Side-chain replacements in a nanobody modelled against holo-[acyl-carrier-protein] synthase

The starting design is a 116-residue nanobody that lies across several strands and an adjoining loop of its target, holo-[acyl-carrier-protein] synthase. All structures and effects on binding described here are computed predictions, not laboratory measurements.

Target sequence: MIVGIGVDLVKIDRIDKAGRNHPGFLERVFTDKEQEYCSRQKFPAQHYAGRFAAKEALLKAIGTGWSAGVKWTDMEVLHGEGGGPIVNVSGRVKDMMDLKGVKHIFLSYSHDEGYAVAQVVLEG

Starting binder: QLQLVESGGGLVQAGGSLRLSCTASGSTQLMGWFRQGPGKEREFVAVIIVAVGYPYYVDSVKGRFTISRDNAKNTLYLQMNSLKSEDTAVYYCAAISAVDPSRLYWGKGTRVTVSS

The two are predicted to dock like this:
């Protein structure tokens, strides 16, 4: 049974500018593992933007938005063995997902030169 | 390379209706509509997640817009009813390829103008 759906669109240049212009932005939003992967890519900004959109889409799917205690790094989007994304959740985000009875997270994100789009389906 | 071709935009009076179409040249995981109004950032409108077959809408269009897909024609539709001046925008079809899901593709857009 689907218990949540979320979609988010992010302009890649917005994330690129935020990372360059605001000290601590990358560390606040992305885990060390995410930063290591994204920074090694030929075009890091699109990979950061994809993960940003994925985290926004996940919160939309949960339906709580940015409530007290939610941290960006409670959501970690990694590159899986099969090449698709793997999502790890912790902290308040995990608590909310457990409360809603979420058993599976289906996440994907894609980008072009200008935009990243992410989609999340939560299944209970 | 996935190609997306939109059509159906135009000038319509407030309260009126339009139907947008988007034909995709290949298999997709997701097809949807996004829009960019004057002086605004591009925003989500509606999407069909193909694996689920479930439509999802931004709150401001729920009950007025209906997204649907004709699999035989590989064509996405957006039926827009009860149009408001706030719906004036360039409407973009977007898709994620089933063959290359890391890539996001956009159409060139179709302009919708809602006059009072």
């Amino acid at each position: 049974m689907i218990v949540g759906i979320g979609v988010d669109l992010v302009k890649i240049d917005r994330i690129d500018k935020a990372g360059r212009n605001h000290p601590g932005f990358l560390e606040r939003v992305f885990t060390d593992k995410e930063q290591e992967y994204c920074s090694r890519q030929k075009f890091p900004a699109q990979h950061y933007a994809g993960r940003f959109a994925a985290k926004e889409a996940l919160l939309k799917a949960i339906g709580t938005g940015w409530s007290a205690g939610v941290k960006w790094t409670d959501m970690e989007v990694l590159h899986g063995e099969g090449g698709g994304p793997i999502v790890n959740v912790s902290g308040r985000v995990k608590d909310m997902m457990d409360l809603k009875g979420v058993k599976h997270i289906f996440l994907s994100y894609s980008h072009d030169e200008g935009y990243a789009v992410a989609q999340v389906v939560l299944e209970g | 390379q996935l190609q997306l071709v939109e059509s159906g935009g135009g000038l319509v009076q407030a309260g009126g209706s339009l139907r947008l179409s988007c034909t995709a040249s290949g298999s997709t995981q997701l097809m949807g509509w996004f829009r960019q109004g004057p002086g605004k950032e591009r925003e989500f409108v509606a999407v069909i997640i193909v694996a689920v077959g479930y439509p999802y809408y931004v709150d401001s269009v729920k009950g007025r817009f209906t997204i649907s897909r004709d699999n035989a024609k590989n064509t996405l539709y957006l039926q827009m009813n009860s149009l408001k001046s706030e719906d004036t925008a360039v409407y973009y079809c977007a898709a994620i390829s089933a063959v290359d899901p890391s890539r996001l593709y956009w159409g060139k857009g179709t302009r919708v103008t809602v006059s009072s």

Numbering is sequential along each chain and follows no antibody scheme. Binder Phe34, Arg42 and Trp106 gather around target Leu9, while binder Phe44, Val52, Tyr54 and Tyr56 cover the target's Ile2 to Val7 stretch. Binder Leu30 and Ile49 meet target Gln119, and binder Ile96, Pro101, Ser102 and Leu104 line up against target Ser110 and His111.

The first mutant changes leucine 30 to tryptophan, aspartate 100 to tyrosine and serine 102 to glutamine, which the model says strengthens the interface. Trp30 keeps leucine's contact with target Gln119, adds a hydrogen bond to it and reaches Val117, although binder Val52 leaves target Ile2. Position 100 still has no steady partner, and position 102 keeps its backbone bond to target His111. The larger ring plausibly helps, but is not tested alone. This mutant becomes the baseline, the best design so far, on which replacements are made.

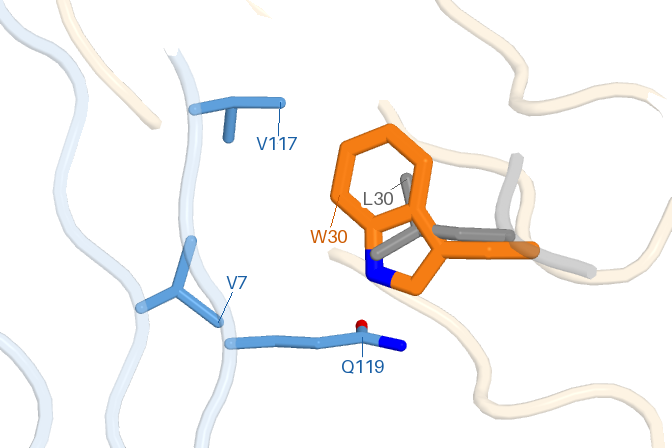
Leucine 30 to tryptophan near target Val7, Val117 and Gln119, with the old side chain gray, the new one orange and target residues blue. Here and below, any dashes link polar atoms that lie close in one sampled model; only those that persist from model to model count as bonds in the text.

Changing alanine 98 to lysine and leucine 104 to methionine is expected to lower affinity. Leu104 rests against target Ser110, His111, Asp112 and Val117 and bonds to the His111 backbone, whereas methionine here retains only Val117. Binder Gln102 and Trp106 also lose hydrogen bonds. Neither residue at 98 makes steady contact, so its share is unclear.

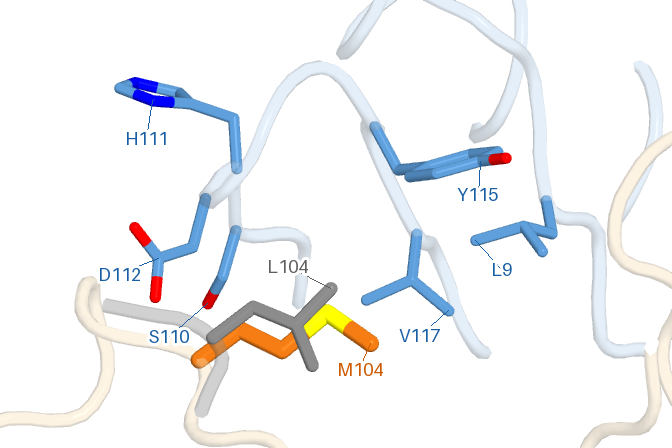
Leucine 104 to methionine near target Ser110, His111, Asp112 and Val117.

Against the baseline, the mutant with isoleucine 49 to tyrosine, arginine 103 to asparagine and leucine 104 to asparagine loses heavily on predicted affinity. Previously Ile49 touched target Ile5 and Arg103 grazed target Ser110 to Asp112; now the binder cannot be placed reliably. Losing leucine's nonpolar packing is one possible cause.

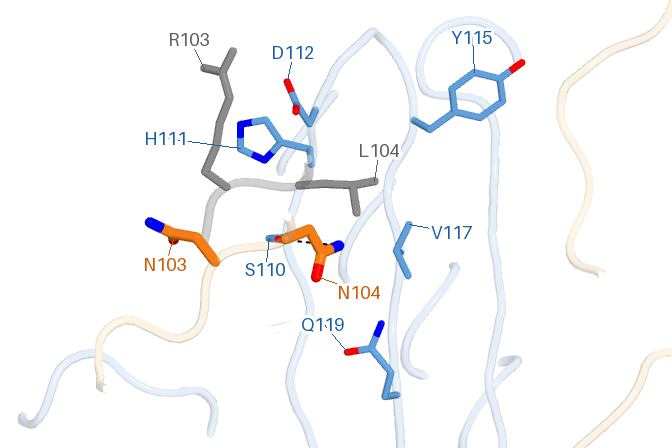
Leucine 104 and arginine 103, each to asparagine, near target Ser110, His111 and Asp112.

Modelled with the target, the tyrosine 54 to arginine mutant seems a much weaker binder. Arginine keeps tyrosine's contact with target Ile5 and adds Ile2, yet binder Gln102 and Leu104 both lose their backbone bonds to target His111. A charge may suit this hydrophobic patch less well than a ring does.

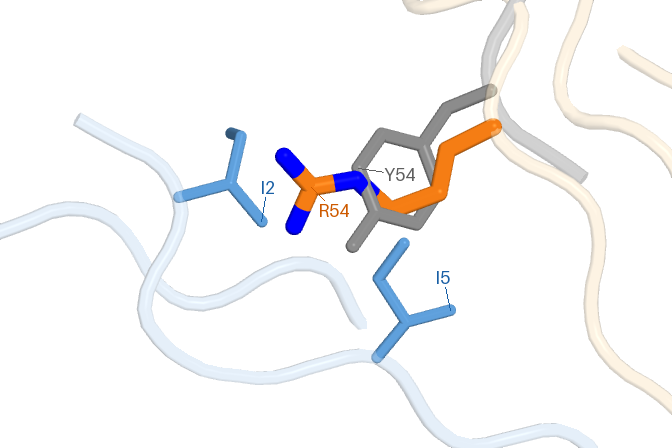
Tyrosine 54 to arginine near target Ile2 and Ile5.

The computed effect of glutamine 29 to asparagine, tryptophan 30 to leucine and glutamine 102 to serine is a large reduction in binding. Position 29 stays marginal, while leucine gives up target Val117 and the hydrogen bond to Gln119. Both backbone bonds to target His111 disappear. Since binder Tyr100 remains, the result hints that Trp30, Gln102 or both mattered earlier, though Asn29 clouds the comparison.

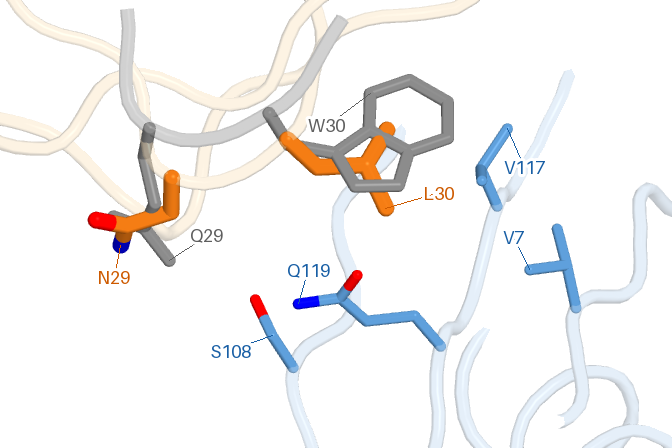
Tryptophan 30 to leucine and glutamine 29 to asparagine near target Ser108, Val117 and Gln119.

With isoleucine 96 to glutamate and leucine 104 to glutamine, the binder is predicted to engage far less strongly than the baseline. Both original side chains lean on target Ser110, and no dependable complex emerges without them. Charged or polar groups may be costly to bury there.

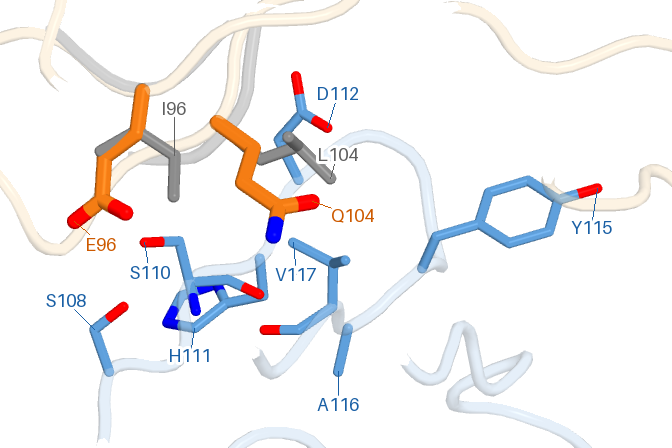
Leucine 104 to glutamine and isoleucine 96 to glutamate, overlaid on the baseline pose near target Ser110, His111 and Val117.

The model says that isoleucine 96 to alanine with leucine 104 to methionine strengthens the interface. Ala96 only brushes target Ser110, while binder Trp30 trades target Gln119 for packing and a hydrogen bond at Ser110. Binder Gln29 gains a bond to target Ser108. Met104 keeps leucine's packing partners, though not its backbone bond. Methionine fared worse alongside Lys98, so context seems to matter, with the small alanine perhaps making room for tryptophan. Both replacements enter the baseline.

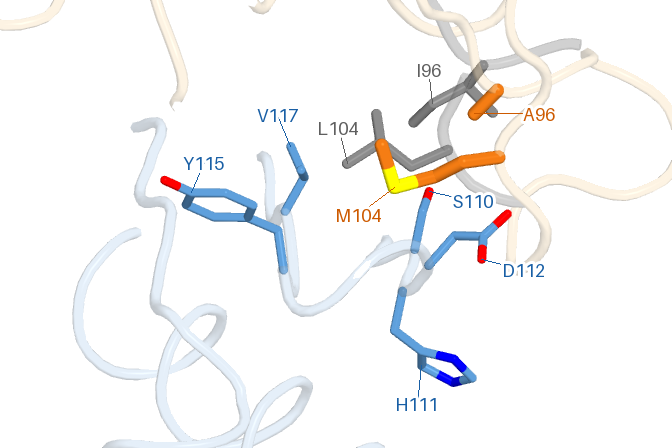
Leucine 104 to methionine and isoleucine 96 to alanine near target Ser110, His111 and Val117.

Changing tryptophan 30 to leucine, glutamine 102 to threonine and methionine 104 to phenylalanine is expected to lower affinity sharply. No trustworthy arrangement is found, so explanations are tentative. Leucine cannot supply tryptophan's hydrogen bond to target Ser110, and rigid phenylalanine may not fit where methionine does.

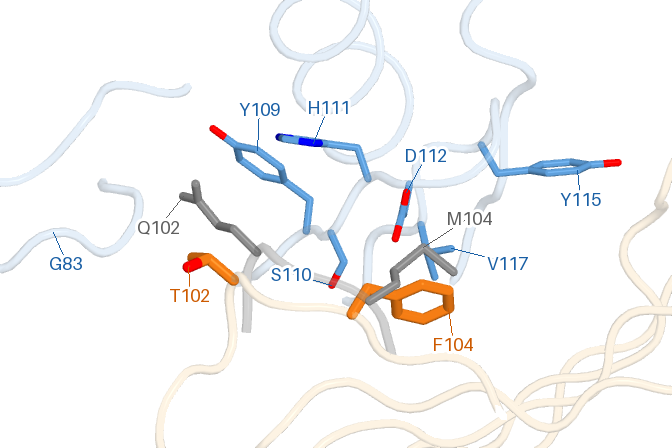
Methionine 104 to phenylalanine and glutamine 102 to threonine, overlaid on the baseline pose near target Ser110, His111 and Val117.

Against the baseline, proline 101 to isoleucine loses by a wide margin on predicted affinity. Proline's backbone hydrogen bond to target Ser110 gives way to glancing contacts with Gly84, Tyr109 and Ser110. The binder shifts, and its Gln29 and Trp30 lose their hydrogen bonds despite new packing elsewhere. Proline's rigidity probably holds this loop in a useful shape.

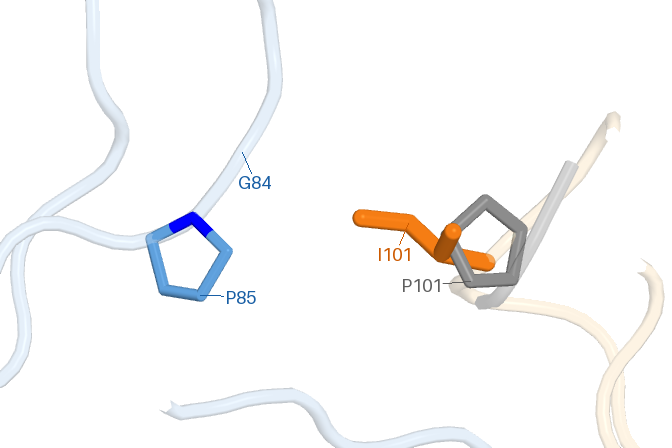
Proline 101 to isoleucine near target Gly84 and Pro85.

In the model, the methionine 104 to serine mutant appears a far weaker binder. Methionine spans target Ser110, His111, Asp112 and Val117, whereas serine yields no convincing complex. This lone replacement suggests that the site needs nonpolar bulk.

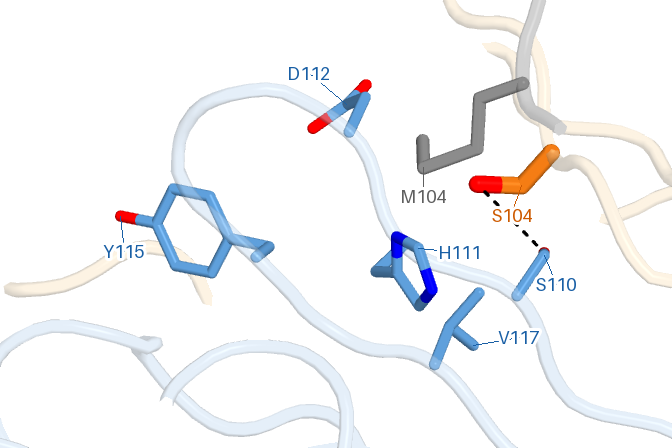
Methionine 104 to serine near target Ser110, His111, Asp112 and Val117.

The predicted effect of proline 55 to tyrosine is an improvement in binding. Proline has no steady contact, and tyrosine merely skims target Ile5, so direct contact hardly explains the gain. The binder resettles, bringing its Trp30, Phe34 and Arg42 onto target Gln119, Val117 and Leu9, respectively, while its Phe34 and Phe44 surrender contacts with target Tyr115. Removing proline may free the backbone for this adjustment. Tyr55 is carried forward.

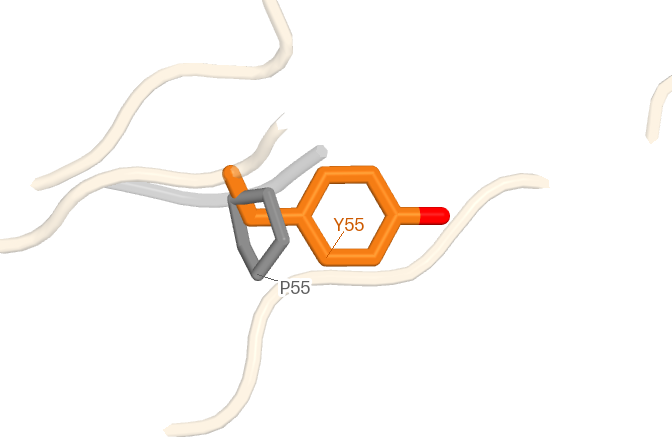
Proline 55 to tyrosine, with the old binder overlaid on the new pose and no target residue near enough to draw.

With glutamine 102 to asparagine, arginine 103 to lysine and methionine 104 to threonine, the binder is computed to engage much less strongly. In the baseline, Arg103 lies against target Asp112 and forms a salt bridge with Glu113, and Met104 bonds to the target's His111 backbone. The mutant has no reliable placement. Lysine preserves the charge, making the short threonine a likelier, though unproven, cause.

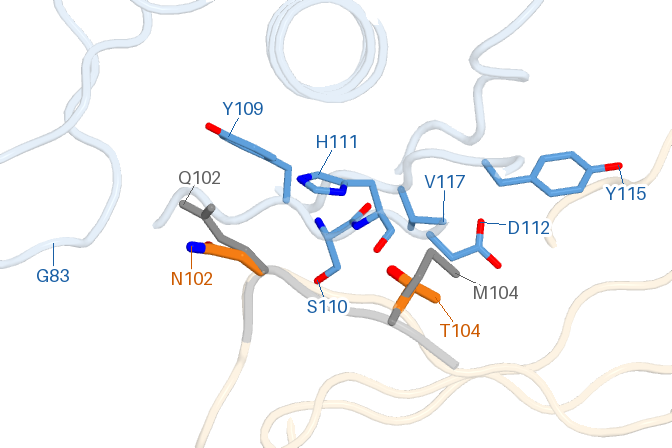
Methionine 104 to threonine and glutamine 102 to asparagine, overlaid on the baseline pose near target Ser110, His111 and Asp112.

According to the model, isoleucine 49 to arginine, tyrosine 54 to aspartate and glutamine 102 to lysine greatly weaken the interface. Baseline Ile49 contacts target Phe106 and Gln119, and Tyr54 covers target Ile2 and Val121. Putting charges against these mostly nonpolar surfaces may be why the mutant finds no settled position.

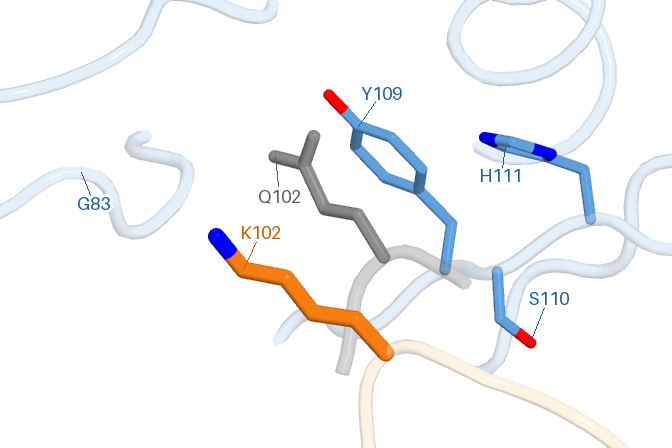
Glutamine 102 to lysine near target Gly83, Tyr109, Ser110 and His111.

Changing valine 47 to leucine, tyrosine 54 to aspartate and arginine 103 to glycine is expected to cut affinity severely. Position 47 still only grazes target Val7, but aspartate abandons target Ile2 and Val121, and glycine forfeits the salt bridge. The binder moves, and its Trp30 leaves target Ser110. Either lost side chain could be responsible.

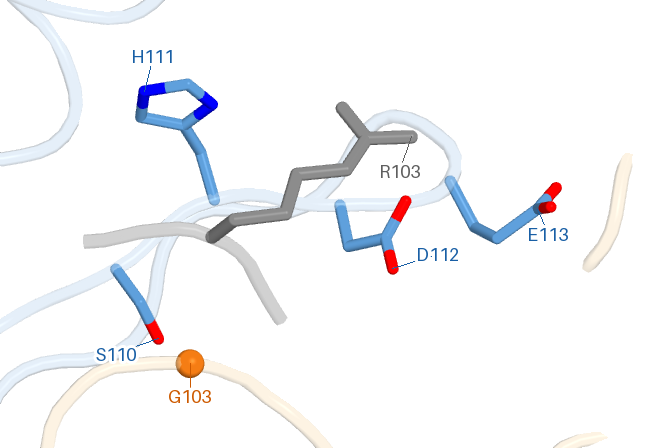
Arginine 103 to glycine near target Ser110, His111, Asp112 and Glu113.

Against the baseline, the mutant with glutamine 29 to lysine, tryptophan 30 to leucine and glutamine 102 to threonine loses badly on predicted affinity. Its placement is too uncertain to interpret. Baseline Gln29 is peripheral and Gln102 bonds through its backbone, so losing tryptophan's reach across target Ser110, Val117 and Gln119 is a plausible explanation.

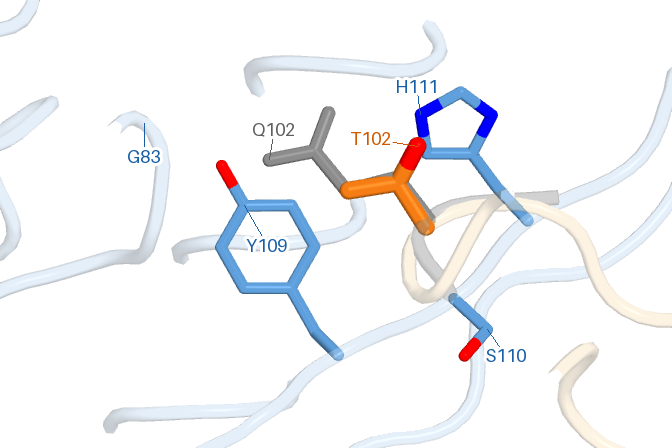
Glutamine 102 to threonine, overlaid on the baseline pose near target Tyr109, Ser110 and His111.

Modelled in complex, the mutant with valine 47 to leucine, isoleucine 49 to leucine and arginine 103 to tyrosine seems a weaker binder. Leu47 sits more firmly on target Val7, but Leu49 loses target Phe106. Tyr103 makes only faint contact with target His111, and binder Pro101 and Gln102 lose their backbone bonds. The added packing apparently cannot offset these losses and the missing salt bridge.

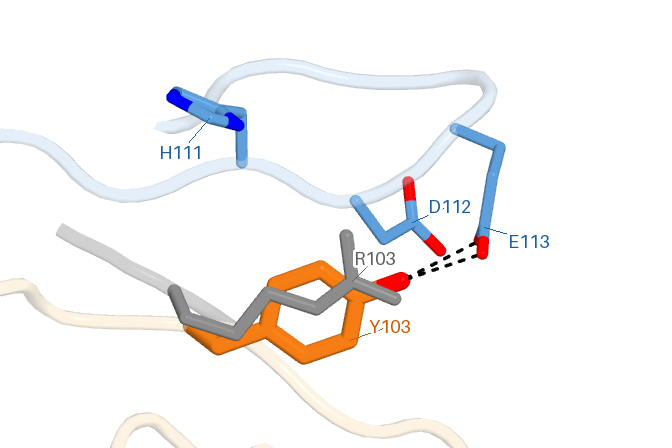
Arginine 103 to tyrosine near target His111, Asp112 and Glu113.

The best design overall is the proline 55 to tyrosine mutant, which also carries Trp30, Ala96, Tyr100, Gln102 and Met104. It is predicted to bind far better than the start, with a confidently modelled interface.

Final binder: QLQLVESGGGLVQAGGSLRLSCTASGSTQWMGWFRQGPGKEREFVAVIIVAVGYYYYVDSVKGRFTISRDNAKNTLYLQMNSLKSEDTAVYYCAAASAVYPQRMYWGKGTRVTVSS

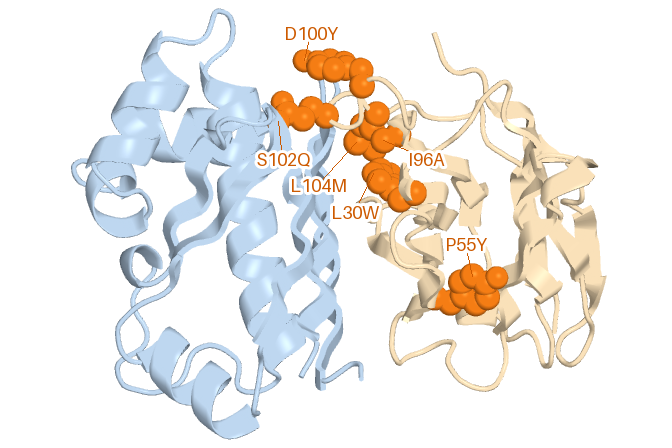
The final complex, with the target pale blue, the binder pale orange and side chains that differ from the start as orange spheres.

The predictions favor a binder whose loop forms backbone hydrogen bonds with target Ser110 and His111, with proline at 101 and a flexible nonpolar side chain at 104, best seen as methionine paired with alanine at 96. They also favor tryptophan at 30 and arginine at 103, the latter facing the target's acidic Asp112 and Glu113, although neither was varied alone. Binder Ile49, Tyr54 and Tyr56 cover hydrophobic target surface, and the unchanged Phe34, Arg42 and Trp106 surround target Leu9. Tyrosine is preferred to proline at 55, probably for indirect reasons. The predictions argue against small or polar residues at 104, charge at 54, and combinations that shrink Trp30 or remove the Arg103 salt bridge.